The target was a RimI-like enzyme from Bacillota, a relative of the acetylase of ribosomal protein S18; the sequence may cover just one domain.

Target sequence: MGVIKNRISESLYPITIRNFVDDDIDYLILRHQILYPAEYGLSSAFVNDVNRVVHQFVGHFDASKECILIAEVDGRRLGSIAISKSDDKTAQLRFFLLEPEARGKGIGKKLIEDALDFCREKGYTHIFLETISKLKTARHIYKSKGFKITHTQENPAWGKDVIEERWDMDL

The starting design was a 72-residue minibinder: MSASSLTPAEEEEKRAQMELLAENAKRYYANRGGGKPTEEEAEEVARELRDFFERDGFSDELFQEFRRRLRQ

Predicted complex (target, then binder):
Amino acid sequence: MGVIKNRISESLYPITIRNFVDDDIDYLILRHQILYPAEYGLSSAFVNDVNRVVHQFVGHFDASKECILIAEVDGRRLGSIAISKSDDKTAQLRFFLLEPEARGKGIGKKLIEDALDFCREKGYTHIFLETISKLKTARHIYKSKGFKITHTQENPAWGKDVIEERWDMDL
Amino acid sequence: MSASSLTPAEEEEKRAQMELLAENAKRYYANRGGGKPTEEEAEEVARELRDFFERDGFSDELFQEFRRRLRQ
């Protein structure tokens, strides 16, 4: 008993995963608009799409079936994930982003696990997501959770060699 | 080969995109420290997006205007 407590007391920081507040909307939009074009070469069409779809989601947000979760350490945002309602039984995973400094620390797995738990608590039986093939870290996490690619298509509007992917999983 | 690659409508659209990016960046920094980004913060955002502006057909004038707006 005492040995376990000593190991726990040496943890550097508690990671907080919390529901969004209005101030987080600007974080969500801007970090997708900066990080993805900078790392993956996405175009201004992607930048405009992010702004539009985040505002549409927040403007019709239904907390009884939907969520936006923010990962934090010491007040600093490290990532996001959201669940939107597609229909009564199907959820869509959206806006999954990890700051570079948060990668490789289990934060992404924790975010997706909490989002999946939310989906199960709300009665969804199926979940899907849309991503691009260049997001290798996120794709690795999706595969590890049992998502499978079900559709791909090119999207040259978002940039050269951009391939959109749909991934699906039964809950 | 055309001497101009951007129509007036395309130029207007690029300006609107630049303005949107600047507005979103200023809102983000307002949440972190109140008000506008510091000089260092503004330069870091500009540095992160420089390749994007060049790659996606924004003029140097629009990129410099983006930098000015970050400080306003």

The site spanned helical target residues from D23 to N51, the intervening G41–S43 loop, and R77 on a strand. The binder faced it mainly with helices 1 and 2. All structures and binding changes here came from computation, and none was observed experimentally.

## Variant 1: N24K and F52Y

Binder N24, on helix 1, hydrogen-bonded to target Q33 and N51, while F52, on helix 2, lay against target P37, S43, S44 and V47. I read the pair as a predicted loss for binding. No reliable pose emerged, so neither substitution could be singled out.

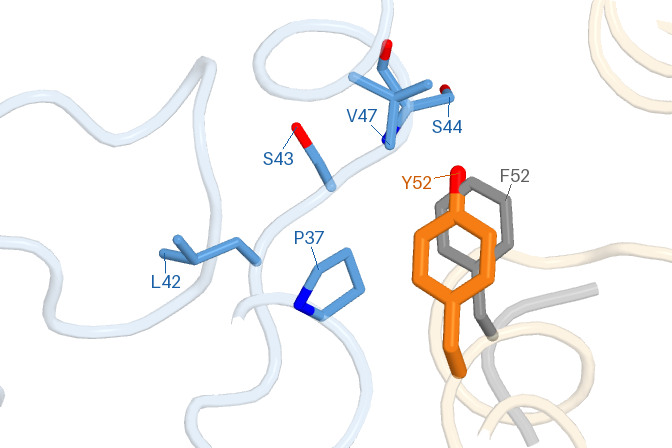
F52Y near target P37, S43, S44 and V47, with the old side chain gray, the new one orange and target residues blue. These views use one predicted model apiece and draw its polar contacts as dashes; some don't hold up in repeat predictions, and the text doesn't count them.

## Variant 2: E48A and D56F

On helix 2, binder E48 touched target I34, and D56 met target S43 and hydrogen-bonded to S44. Against the target, the combination was computed to be unfavorable. Its placement was uncertain. Phenylalanine cannot supply aspartate's hydrogen bonds, but shortening E48 may also have mattered.

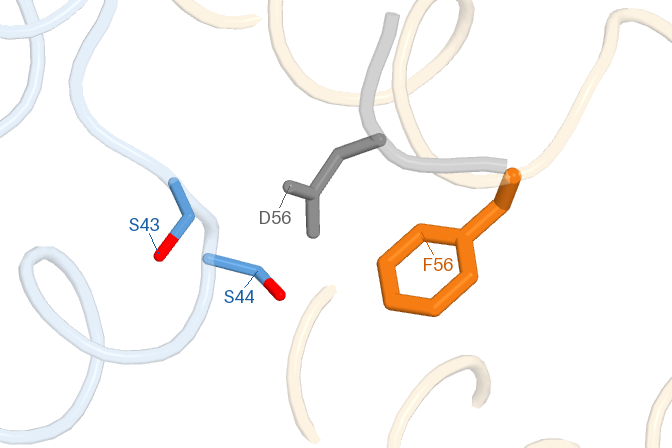
D56F near target S43 and S44, with the variant overlaid on the earlier pose.

## Variant 3: R55Y

Binder R55, on helix 2, rested on target G41 and hydrogen-bonded to the backbone of L42. With tyrosine there, predicted affinity fell far below that of the best design so far. The pose was unreliable, though a rigid ring plausibly could not replace arginine's flexible reach toward the backbone.

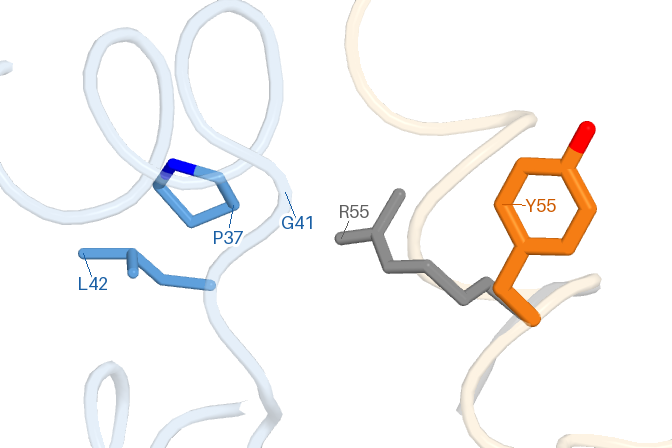
R55Y near target P37, G41 and L42, with the variant overlaid on the earlier pose.

## Variant 4: L20M

Binder L20, on helix 1, touched target N51. I counted L20M as a large predicted gain for binding, and it became the best design so far. Methionine kept N51 and also reached target V47, probably because its longer, unbranched chain could extend to that hydrophobic surface.

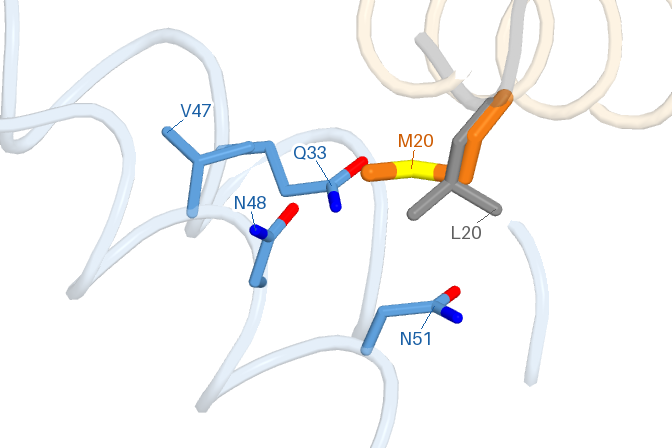
L20M among target Q33, V47, N48 and N51.

## Variant 5: Q17V

Binder Q17, on helix 1, hydrogen-bonded to target S44 and touched N48. The substitution was modelled as strongly favorable and was carried forward. Valine simply rested against S44, and binder K14 also lost its hydrogen bond to that serine. These contacts did not explain the gain.

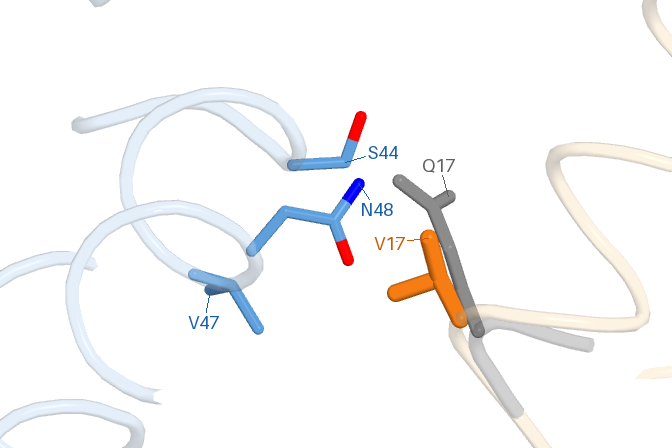
Q17V beside target S44, V47 and N48.

## Variant 6: R32W

Binder R32, on helix 1, only grazed target R77. With tryptophan, predicted affinity roughly matched the best design so far, and arginine stayed. The ring found no stable contact, suggesting that this position lay too far out for added bulk to help.

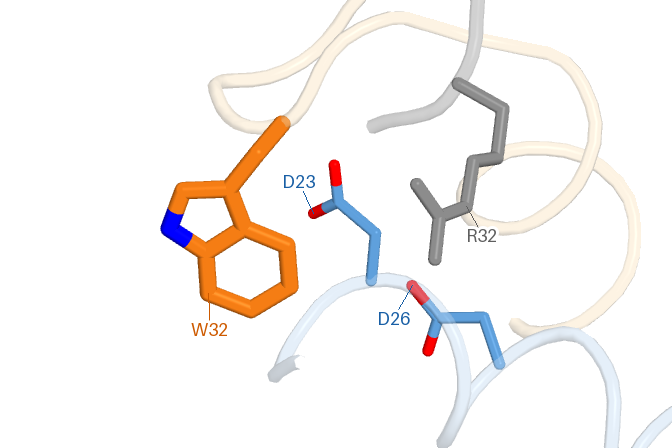
R32W with target D23 and D26, the old binder overlaid on the new pose.

## Variant 7: L49F and D56E

On helix 2, binder L49 touched target I34, while D56 contacted S43 and S44, hydrogen-bonding to the latter's backbone and side chain. I took the pair as a predicted gain for binding, and both were kept.

F49 spread across target L30, Q33 and I34. E56 preserved the hydrogen bonds with less packing against S44, and binder V17 lost contact with that serine. Broader hydrophobic coverage by the ring was a plausible cause, but neither substitution was tested alone.

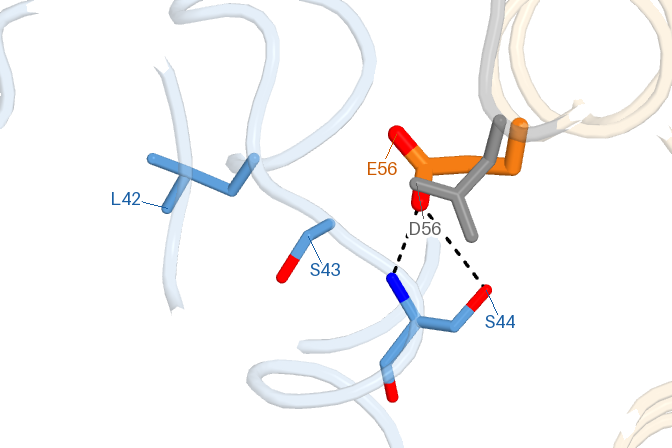
D56E beside target L42, S43 and S44.

## Variant 8: M20E and E56N

Binder M20 lay against target V47, N48 and N51, and E56 touched S43 and hydrogen-bonded to S44. Together, the substitutions were computed to be highly unfavorable.

E20 hydrogen-bonded to N51 but gave up V47 and N48, while binder N24 lost its own bond to N51. N56 kept the bond to the S44 backbone but not to its side chain. Lost hydrophobic contact, weaker hydrogen bonding or both could have been responsible.

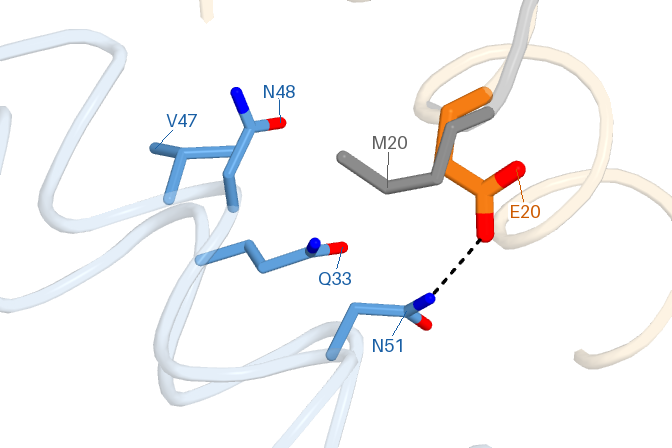
M20E among target Q33, V47, N48 and N51.

## Variant 9: R55E

Binder R55 now hydrogen-bonded to the backbone of target P37 and L42 and rested on G41. With glutamate, expected affinity dropped below that of the best design so far. E55 made no lasting contact. Like tyrosine, it lacked arginine's guanidinium group, which was probably well suited to donating hydrogen bonds to backbone carbonyls.

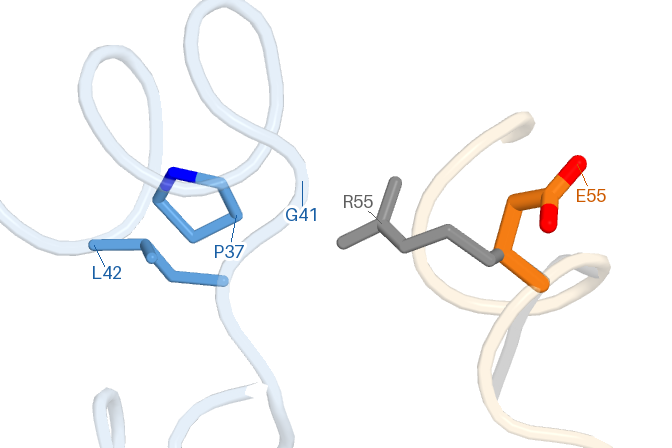
R55E near target P37, G41 and L42.

## Variant 10: N31G

Binder N31, on helix 1, touched target D23 and hydrogen-bonded to D26. To my eye, N31G was a non-event for predicted binding, and it was not adopted. Glycine only brushed D23. The lost bond was apparently worth little, perhaps because water competes well at an interface's edge.

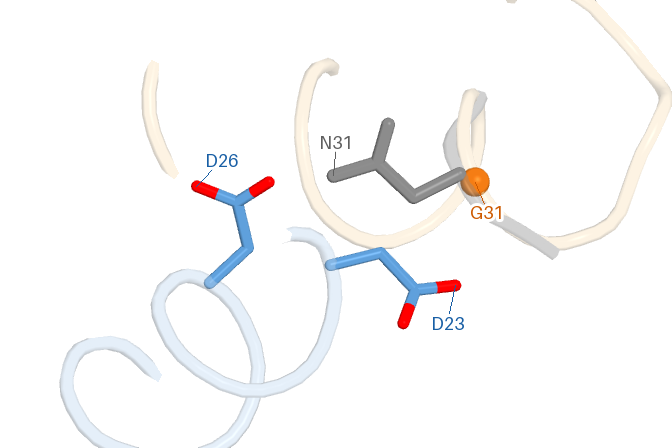
N31G near target D23 and D26.

## Variant 11: F52K

Binder F52 covered target P37, S43, S44 and V47. Lysine there was predicted to be very unfavorable.

The pose shifted, with K52 touching target I34 and L42 and hydrogen-bonding to the Y36 backbone. Binder V17 regained S44, and L21 and F53 met L42, but M20 lost N51 and R55 lost P37 and G41. The ring had probably helped seat the whole binder, and the new contacts did not compensate.

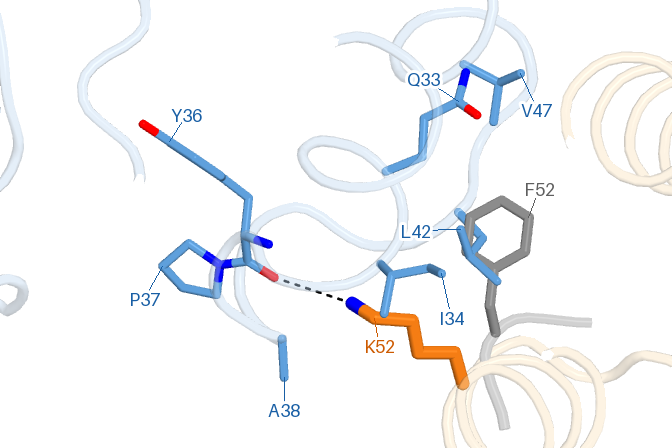
F52K among target I34, Y36, P37, L42 and V47.

## Variant 12: M20Q and F52Y

Binder M20 touched target V47, N48 and N51, and F52 sat on the patch from P37 to V47. For this variant, computed affinity decreased relative to the best design so far.

Q20 hydrogen-bonded to target Q33 and N48 and kept N51, but left V47. Y52 lost S43 and hydrogen-bonded to S44, while binder E56 lost its bond to that serine's side chain. The added polar contacts seemed a poor trade, though the substitutions' separate effects were unknown.

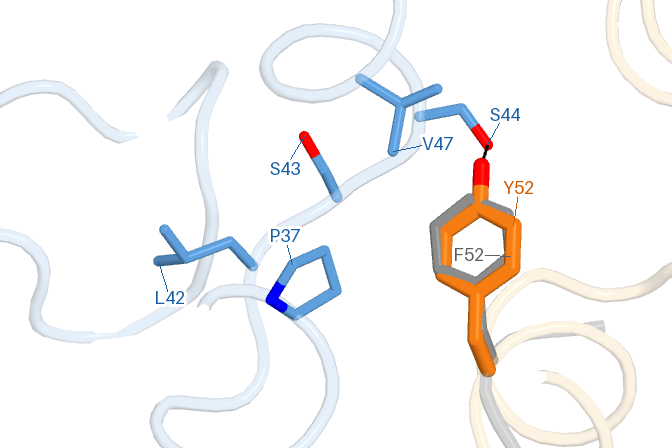
F52Y beside target P37, S43, S44 and V47.

## Variant 13: E56R

Binder E56 touched target S43 and hydrogen-bonded to the backbone and side chain of S44. I saw E56R as a large predicted loss for binding. Arginine kept only the S43 contact, and neighboring binder R55 let go of G41 and L42. The serine likely needed a hydrogen-bond acceptor, which arginine's side chain could not offer.

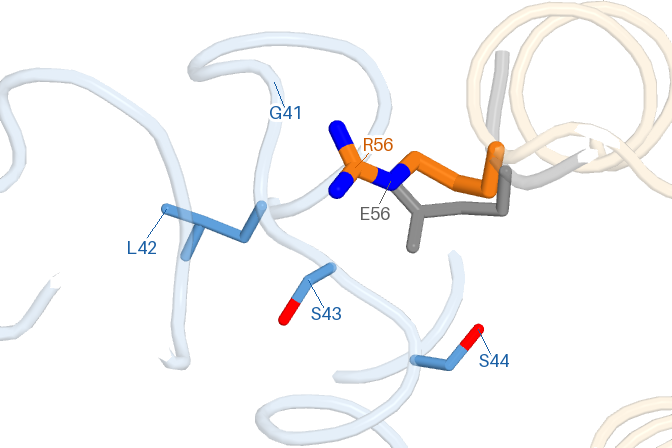
E56R beside target G41, L42, S43 and S44.

## Variant 14: F58M

Binder F58, in a loop, made only glancing contact with target S44. The substitution had essentially no modelled effect, so phenylalanine remained. Methionine was equally marginal, suggesting a peripheral position, although binder R55 gained a hydrogen bond to the G41 backbone and E56 settled against S44.

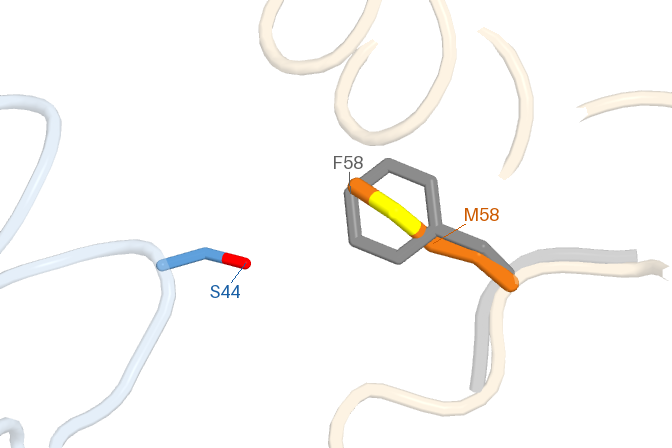
F58M near target S44.

## Variant 15: F52T

Binder F52 again started against target P37, S43, S44 and V47. With threonine, predicted affinity fell short of the best design so far. T52 merely skimmed target P37 and A38. Binder E56 and F58 gained contact with S44, but E56 lost its hydrogen bond to the serine's side chain. Threonine was probably too small to fill the ring's space.

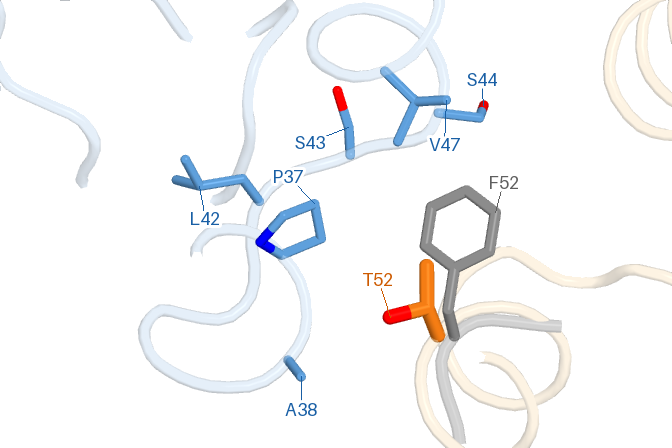
F52T near target P37, A38, S43, S44 and V47.

## Variant 16: L21K and R27L

On helix 1, binder L21 lay against target Q33 and V47, and R27 formed a salt bridge with target D26. I judged the pair a large predicted loss for binding. No trustworthy pose resulted. Putting a charge beside V47 and removing the salt bridge were both plausible, inseparable causes.

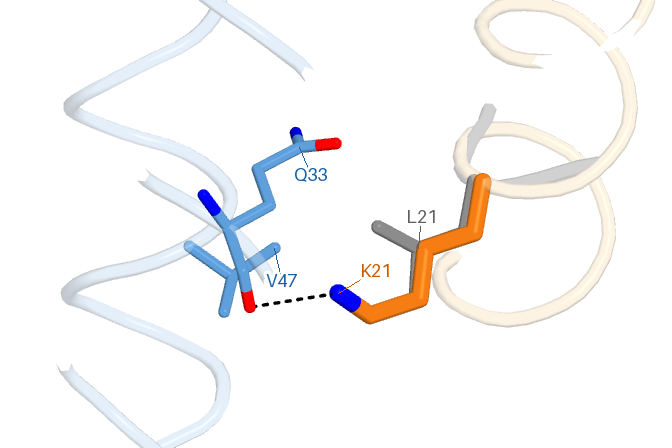
L21K near target Q33 and V47.

## What the predictions favored

The best design overall was variant 7, carrying Q17V, L20M, L49F and D56E. Its modelled interface was confident, and its predicted binding was far better than at the start.

Final sequence: MSASSLTPAEEEEKRAVMEMLAENAKRYYANRGGGKPTEEEAEEVAREFRDFFEREGFSDELFQEFRRRLRQ

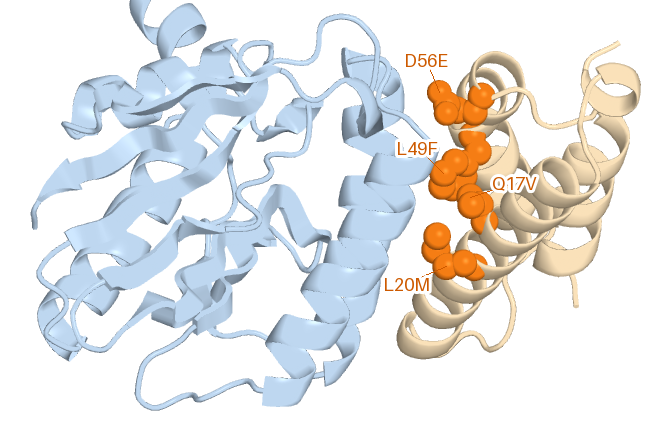
The final complex, with the target pale blue, the binder pale orange and side chains changed from the start as orange spheres.

The predictions favored hydrophobic coverage of the target's helices: flexible methionine at binder position 20 reaching V47, and phenylalanine at 52 spanning P37 to V47. F49 over L30 and I34, and L21 against V47, fitted that pattern but were never tested alone. Valine was preferred to glutamine at 17, for unclear reasons.

Around the target's loop, the predictions favored arginine at binder position 55 for the backbone and an acidic residue at 56 for S44. The final design also kept N24 bonded to target Q33 and N51, and salt bridges from R27 to target D26 and E48 to target R31, though their individual worth was untested. Binder positions 31, 32 and 58 were indifferent to the substitutions tried.

The predictions argued against lysine or threonine at 52, tyrosine or glutamate at 55, arginine at 56 and, less certainly, polar side chains at 20.